# Reshaping a nanobody against an archaeal DUF3303 protein

Our target was a DUF3303 domain-containing protein from Archaea.

Target sequence: MVGVMFKKVLLRHGFRRNRRSDELQYITHWDNVGGVYVTLKPKMAIVEIKDRNVIHVFKSAKELDAFIKNLRESSIPFM

Starting nanobody, numbered sequentially along the chain: EVQLVESGGGLVQAGGSLRLSCVASGITLEDNVMAWYRQPPGNERDWVATIYEDATFYADSVKGRFTVSRDNAKNTLYLQMNSLEPEDTATYYCWDQDTQIWGQGTLVTVSS

Structure prediction before any mutation:
Amino acid sequence: MVGVMFKKVLLRHGFRRNRRSDELQYITHWDNVGGVYVTLKPKMAIVEIKDRNVIHVFKSAKELDAFIKNLRESSIPFM
Amino acid sequence: EVQLVESGGGLVQAGGSLRLSCVASGITLEDNVMAWYRQPPGNERDWVATIYEDATFYADSVKGRFTVSRDNAKNTLYLQMNSLEPEDTATYYCWDQDTQIWGQGTLVTVSS
């Protein structure tokens, strides 16, 4: 089943399905990062971070999870 | 060590076409996420298109007019630009996700 592992990662990090999209898209917003959009395709996840104007593509849920963890930790600098 | 070199830019009239090339050295493009971005004069760099394996993705503003592709034997990324508009005037850059290296860009000017 394509995307099951991607979906698990996204839900664990607090993403929610964007019901307004025709794509299989998940969204969240973090104060330090801004809006984060992830579109799932059969073998990859496409991540858009609005404030950076760069699109990232990941071919495995492990890579996606690592990227999201790093993004969240970098965006919450004072713990 | 890793370099991306764009070429193929120039002056073209609206409605015309251009094909941009990005030749890579120090990396193999076949397994990489590669993209085209553009920076219009006086503006921020905007995403244009991405290719990964046989999948391609496009910004809404270029969908249907631009096609990204690659030739793995030549280690080259292409952007075919059709039905060009003055708003497509920009410096076009190729980008590799793994290394986060940018090319130096090639200027496209679309005259009305």
């Amino acid at each position: 089943m394509v995307g099951v592992m991607f979906k698990k990662v996204l839900l664990r990090h607090g993403f929610r399905r964007n019901r307004r999209s025709d794509e299989l898209q998940y969204i969240t917003h973090w104060d330090n990062v801004g809006g984060v959009y992830v579109t799932l395709k059969p073998k990859m996840a496409i991540v858009e971070i609005k404030d950076r104007n760069v699109i990232h593509v990941f071919k495995s849920a492990k890579e996606l999870d690592a990227f999201i963890k790093n993004l969240r930790e970098s965006s919450i600098p004072f713990m | 060590e890793v370099q991306l070199v764009e070429s193929g830019g120039g002056l073209v009239q609206a409605g015309g076409s251009l094909r941009l090339s990005c030749v890579a050295s120090g990396i193999t493009l076949e397994d990489n996420v590669m993209a085209w971005y553009r920076q219009p004069p006086g503006n921020e760099r905007d995403w244009v298109a991405t290719i990964y394996e046989d999948a391609t993705f496009y910004a809404d503003s270029v969908k249907g007019r631009f096609t990204v592709s690659r030739d793995n034997a030549k280690n080259t990324l292409y952007l075919q630009m059709n039905s060009l508009e003055p708003e497509d005037t920009a410096t076009y850059y190729c980008w590799d996700q793994d290394t986060q290296i940018w090319g130096q860009g090639t200027l496209v000017t679309v005259s009305s």

All the structures and binding effects that follow came from computation, and none was measured.

## 1. Phe57→Asp and Gln97→Asn

We began with the starting nanobody as the template. Its Phe57, in CDR2, lay against target Lys41, Met44 and Ile46, while its Gln97, in CDR3, touched target His56 and hydrogen-bonded to the backbone of target Val57.

The binder bearing both substitutions was predicted to engage the target less tightly than the template did. It could not be placed reliably. Putting a charge on a largely hydrophobic patch and shortening a hydrogen-bonding side chain could each have hurt.

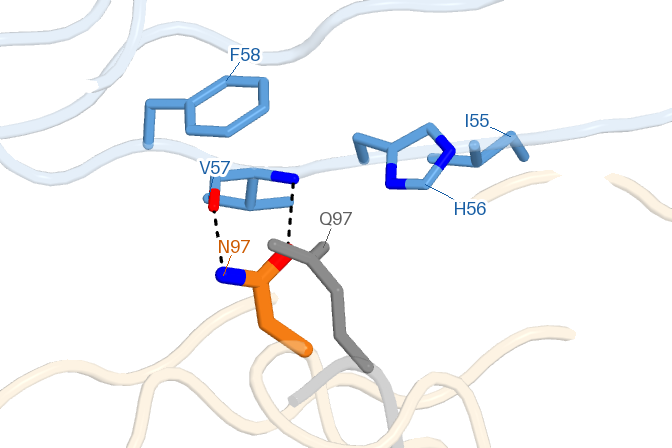
Binder Gln97→Asn, with the old side chain in gray, the new one in orange, and target Ile55, His56, Val57 and Phe58 in blue. Only one of the repeated predictions is pictured each time, with dashes for its possible hydrogen bonds; the text counts only contacts that most of the models share.

## 2. Gln97→Ala

Here binder Gln97 alone changed, losing the amide that could reach the target backbone. In this mutant, predicted recognition of the target was poorer. No dependable pose emerged, but a methyl group cannot hydrogen-bond and probably offered target His56 little surface.

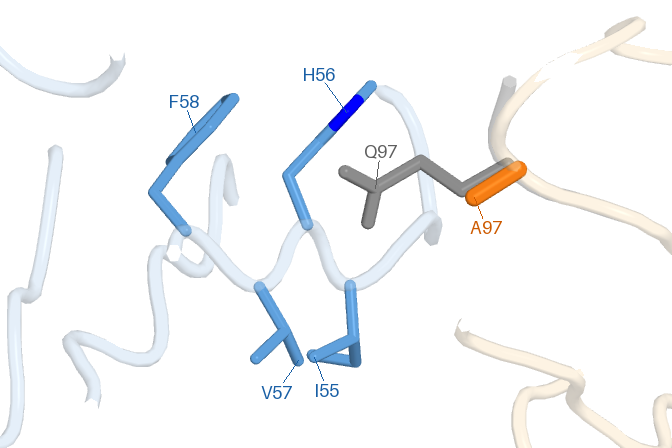
Gln97→Ala laid onto the template's pose, near target Ile55, His56, Val57 and Phe58.

## 3. Tyr52→Asp

Binder Tyr52, in CDR2, rested on target Met44 and Lys59. With aspartate in its place, the predicted advantage went to the template. You might have expected an acid to suit the lysine. The new contacts were uncertain, but any attraction apparently failed to make up for the ring.

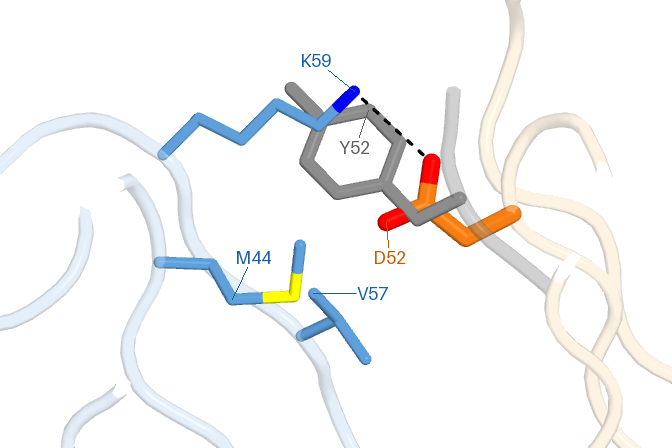
Tyr52→Asp beside target Met44, Val57 and Lys59.

## 4. Asp31→Arg

This substitution reversed the charge of binder Asp31, a CDR1 residue with no lasting target contact. The computed verdict was neutral for binding, and the template stayed. The mutant's pose was unresolved, though the tie suggested that this charge mattered little at that stage.

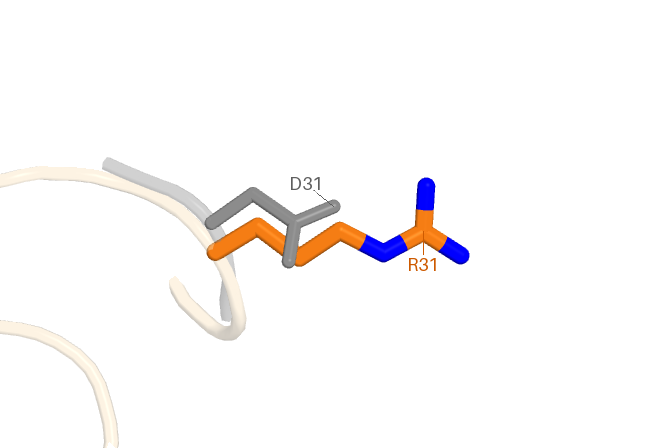
Asp31→Arg, with no target residue near enough to draw.

## 5. Tyr52→Trp and Gln97→Val

Next, the binder's ring on target Met44 and Lys59 grew larger, and its glutamine at the target backbone became valine. When both substitutions were applied, predicted binding went down. There was no trustworthy pose to inspect. Valine's lack of a polar group could have explained the loss, so tryptophan itself remained an open question.

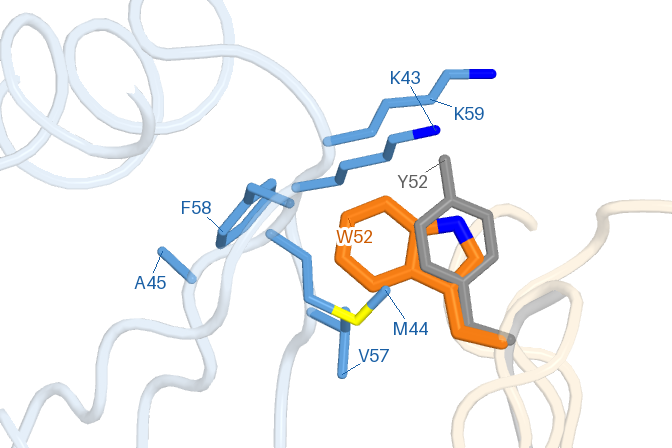
Tyr52→Trp laid onto the template's pose, among target Lys43, Met44, Ala45, Val57, Phe58 and Lys59.

## 6. Tyr52→Gly

Glycine removed the whole binder side chain that had covered target Met44 and Lys59. This binder was modelled as holding the target less tightly than the template did. Its placement was unclear, but because glycine added no charge, the result pointed to lost packing, perhaps along with a floppier loop.

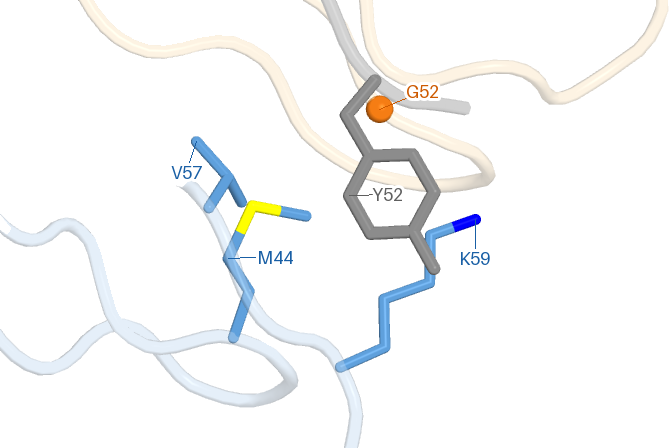
Tyr52→Gly beside target Met44, Val57 and Lys59.

## 7. Tyr52→Glu

What about glutamate, with more reach than aspartate, where binder Tyr52 met target Met44 and Lys59? Recognition was predicted to be poorer. The contacts could not be assigned, but a flexible acid seemed no substitute for a broad aromatic face.

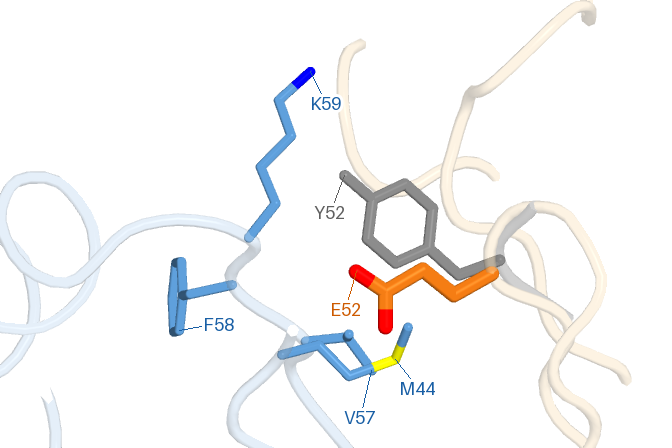
Tyr52→Glu laid onto the template's pose, near target Met44, Val57, Phe58 and Lys59.

## 8. Gln97→Thr

Threonine kept a polar group where binder Gln97 had met target His56 and the Val57 backbone. The computed comparison favored the template. The mutant had no convincing pose. Like asparagine, alanine and valine, threonine was shorter than glutamine, so reach may have mattered as well as polarity.

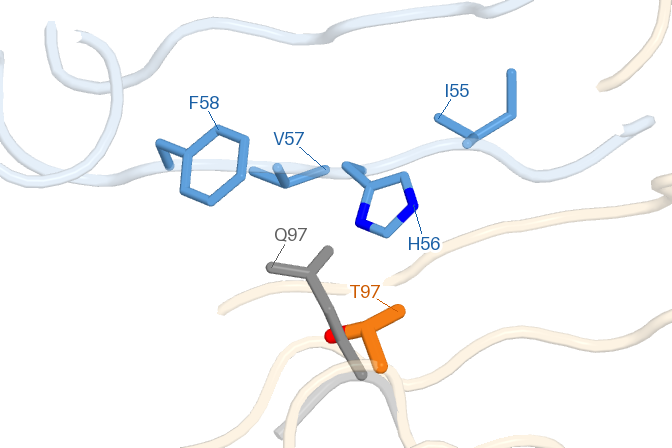
Gln97→Thr laid onto the template's pose, near target Ile55, His56, Val57 and Phe58.

## 9. Thr99→Asn

Binder Thr99, in CDR3, had no persistent contact with the target. The computed verdict on asparagine was stabilizing for binding, and this mutant became the template.

Asn99 made no persistent contact either, but the pose shifted. Binder Asp31 gained a hydrogen bond from its backbone to target Lys59, binder Trp47 met target Val54, and binder Phe57 met target Val57. In exchange, binder Tyr37 and Trp95 left target Val54, and Tyr37 lost its hydrogen bond to the target Ile55 backbone. The benefit was presumably indirect, perhaps through the shape of CDR3.

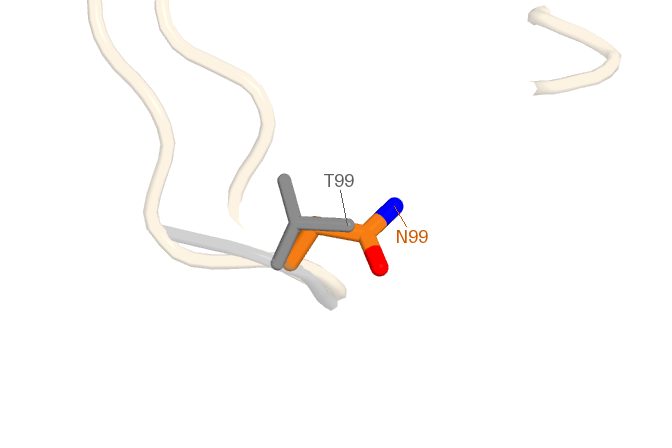
Thr99→Asn, with the earlier binder laid onto the mutant's pose and no target residue near enough to draw.

## 10. Tyr52→Asp and Ala55→Gly

In the Asn99 template, binder Tyr52 lay against target Met44, Val57 and Lys59, and binder Ala55 also touched that methionine. With both side chains cut back, predicted binding fell sharply. No reliable pose remained. Uncovering Met44 was a plausible cause, although the glycine's share could not be separated out.

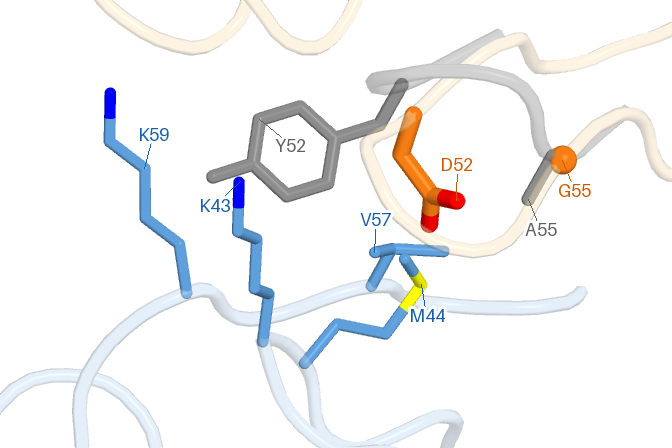
Tyr52→Asp and Ala55→Gly laid onto the template's pose, near target Lys43, Met44, Val57 and Lys59.

## 11. Asp98→Glu

Binder Asp98, in CDR3, formed a salt bridge with target Lys59, and glutamate kept the charge while adding a methylene. The binder bearing it was predicted to engage less tightly than the template. Its geometry was uncertain, but the longer side chain may have carried the acid out of position.

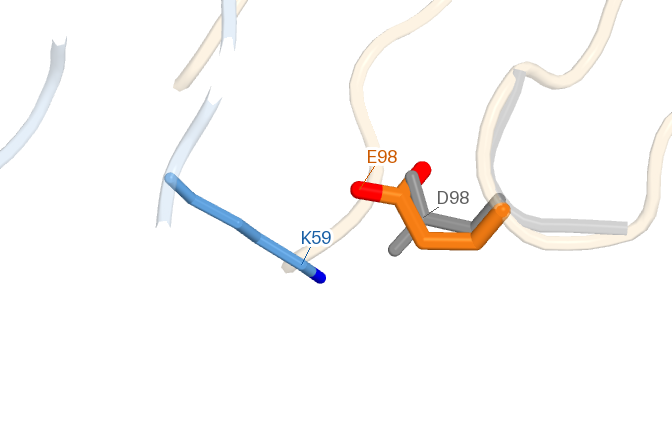
Asp98→Glu laid onto the template's pose, beside target Lys59.

## 12. Asp31→Glu and Asp98→Glu

Both of these binder aspartates held target Lys59, Asp31 through its backbone and Asp98 through its charge. With both lengthened, modelled recognition was poorer.

Neither glutamate kept a steady hold on the target. Binder Trp47 also lost target Val54, and binder Phe57 lost target Val57. Binder Tyr37, Asp46 and Trp95 gained contacts with the target's Ile55 backbone, Asn53 and His56, respectively, but these apparently did not repay the release of Lys59. Asp98→Glu had already hurt alone, so the effect of Glu31 was unclear.

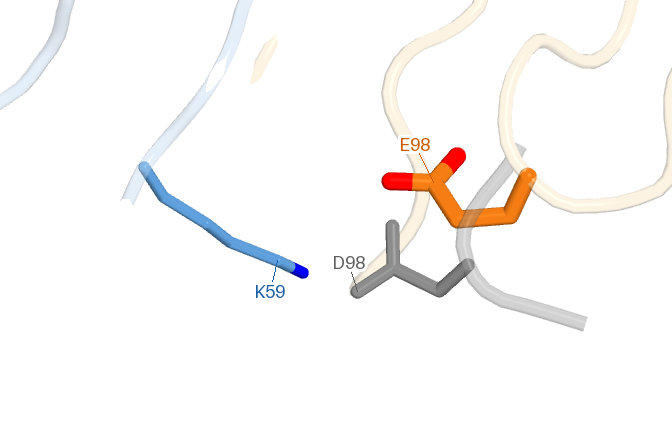
Asp98→Glu shown with target Lys59.

## 13. Asn32→Thr and Ala55→Phe

Binder Asn32, in CDR1, only grazed target Lys59, while binder Ala55 sat against target Met44. Between this mutant and the template, the predicted advantage lay with the template. The new contacts could not be established. Phenylalanine may have crowded the methionine, but neither substitution was tried alone.

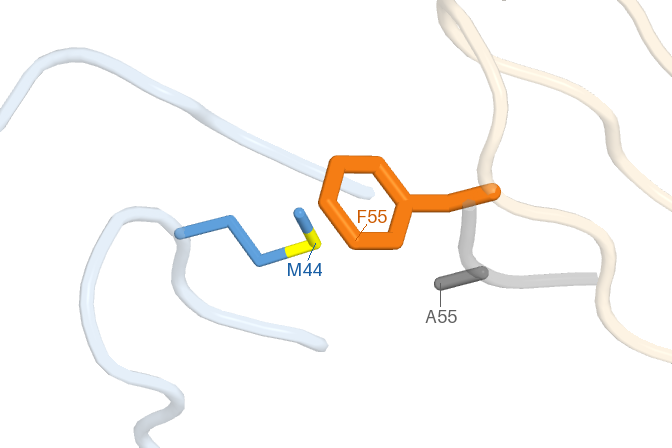
Ala55→Phe beside target Met44.

## 14. Tyr52→Asn

This mutant put a small, neutral amide where binder Tyr52 covered target Met44, Val57 and Lys59. The computed verdict was strongly destabilizing for binding. Though no pose was dependable, the result agreed with those for glycine and the acids: the missing ring was the likeliest common cause.

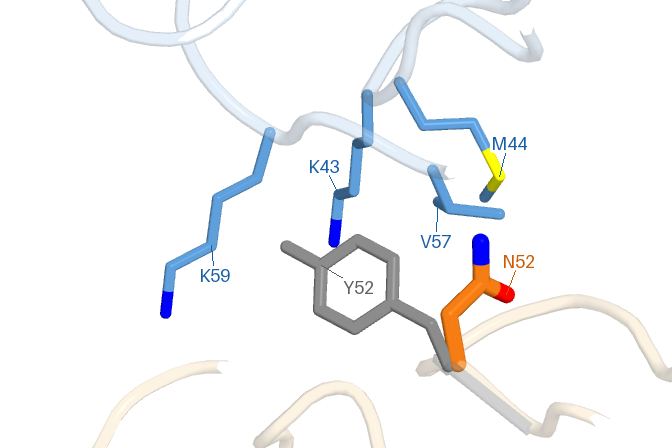
Tyr52→Asn laid onto the template's pose, near target Lys43, Met44, Val57 and Lys59.

## 15. Phe57→Val

Binder Phe57 spanned target Met44, Ile46, Ile55 and Val57, and valine preserved its hydrophobic character. With this substitution, predicted binding dropped steeply. The mutant could not be positioned with confidence. A short, branched side chain probably could not cover so wide a patch.

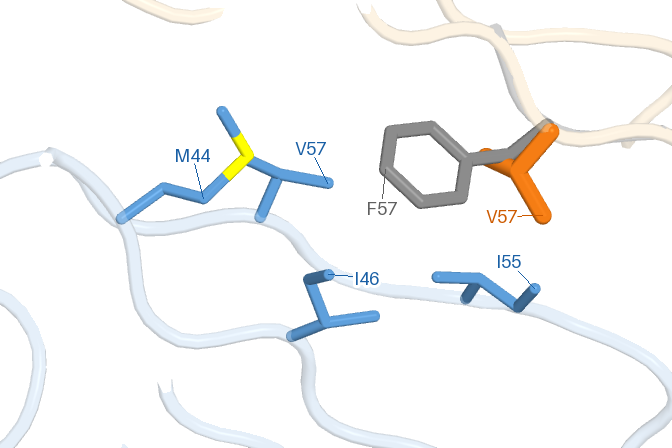
Binder Phe57→Val laid onto the template's pose, facing target Met44, Ile46, Ile55 and Val57.

## 16. Thr28→Ile and Leu29→Val

Neither of these binder CDR1 residues touched the target consistently. The binder bearing both substitutions was predicted to engage more tightly than the template did, and both were carried forward alongside Asn99.

Ile28 and Val29 also lacked steady contacts, but binder Thr50 now rested on target Val57. A subtle change in loop packing was possible, though the contacts did not reveal how the gain arose or which substitution supplied it.

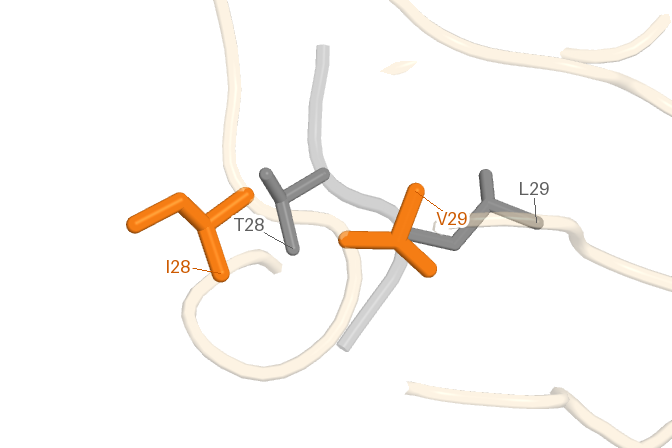
Thr28→Ile and Leu29→Val, with no target residue near enough to draw.

## 17. Glu53→Asp

Binder Glu53, in CDR2, lay against target Lys43 and formed a salt bridge with it. In the shorter aspartate mutant, predicted recognition was better, and the substitution was kept. Asp53 retained both the packing and the salt bridge, so the contacts alone did not explain the gain. A less flexible side chain may have cost less to hold in place.

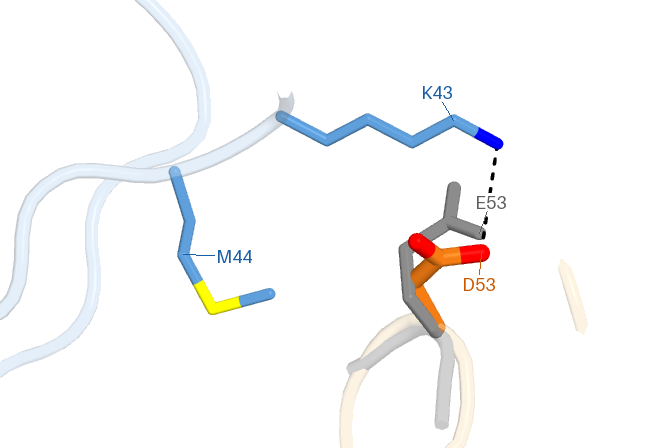
Glu53→Asp beside target Lys43 and Met44.

## What the target wanted

The best design overall carried Thr28→Ile, Leu29→Val, Glu53→Asp and Thr99→Asn. It was predicted to bind far better than the starting nanobody, with moderate confidence in its modelled interface.

Final sequence: EVQLVESGGGLVQAGGSLRLSCVASGIIVEDNVMAWYRQPPGNERDWVATIYDDATFYADSVKGRFTVSRDNAKNTLYLQMNSLEPEDTATYYCWDQDNQIWGQGTLVTVSS

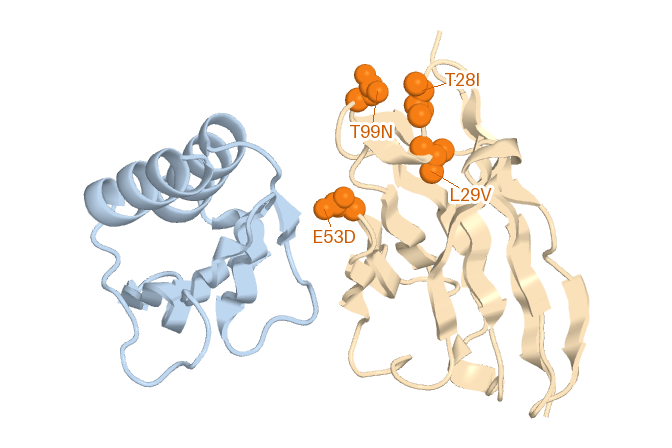
The whole final complex, with the target in pale blue, the binder in pale orange, and side chains that differ from the start as orange spheres.

So what did the predictions favor? At the center, they favored aromatic side chains over the target's hydrophobic surface. Binder Tyr52 covered target Lys43, Met44, Val57 and Lys59, and binder Phe57 covered target Met44, Ile46, Ile55 and Val57. The binder's small Ala55 sat against target Met44, and its framework Trp47, never varied, lay on target Val54 and Ile55.

Around that center, they favored polar groups of a particular length: binder Gln97 to reach the target Val57 backbone, and aspartate over glutamate at binder positions 53 and 98, facing target Lys43 and Lys59. The backbone of binder Asp31 also held that Lys59. Loop positions without steady contacts were worth varying, as binder Asn99 and the Ile28 and Val29 pair showed.

The substitutions to avoid, by these predictions, were those that removed the binder's ring at 52 or 57, shortened its Gln97 or lengthened its Asp98.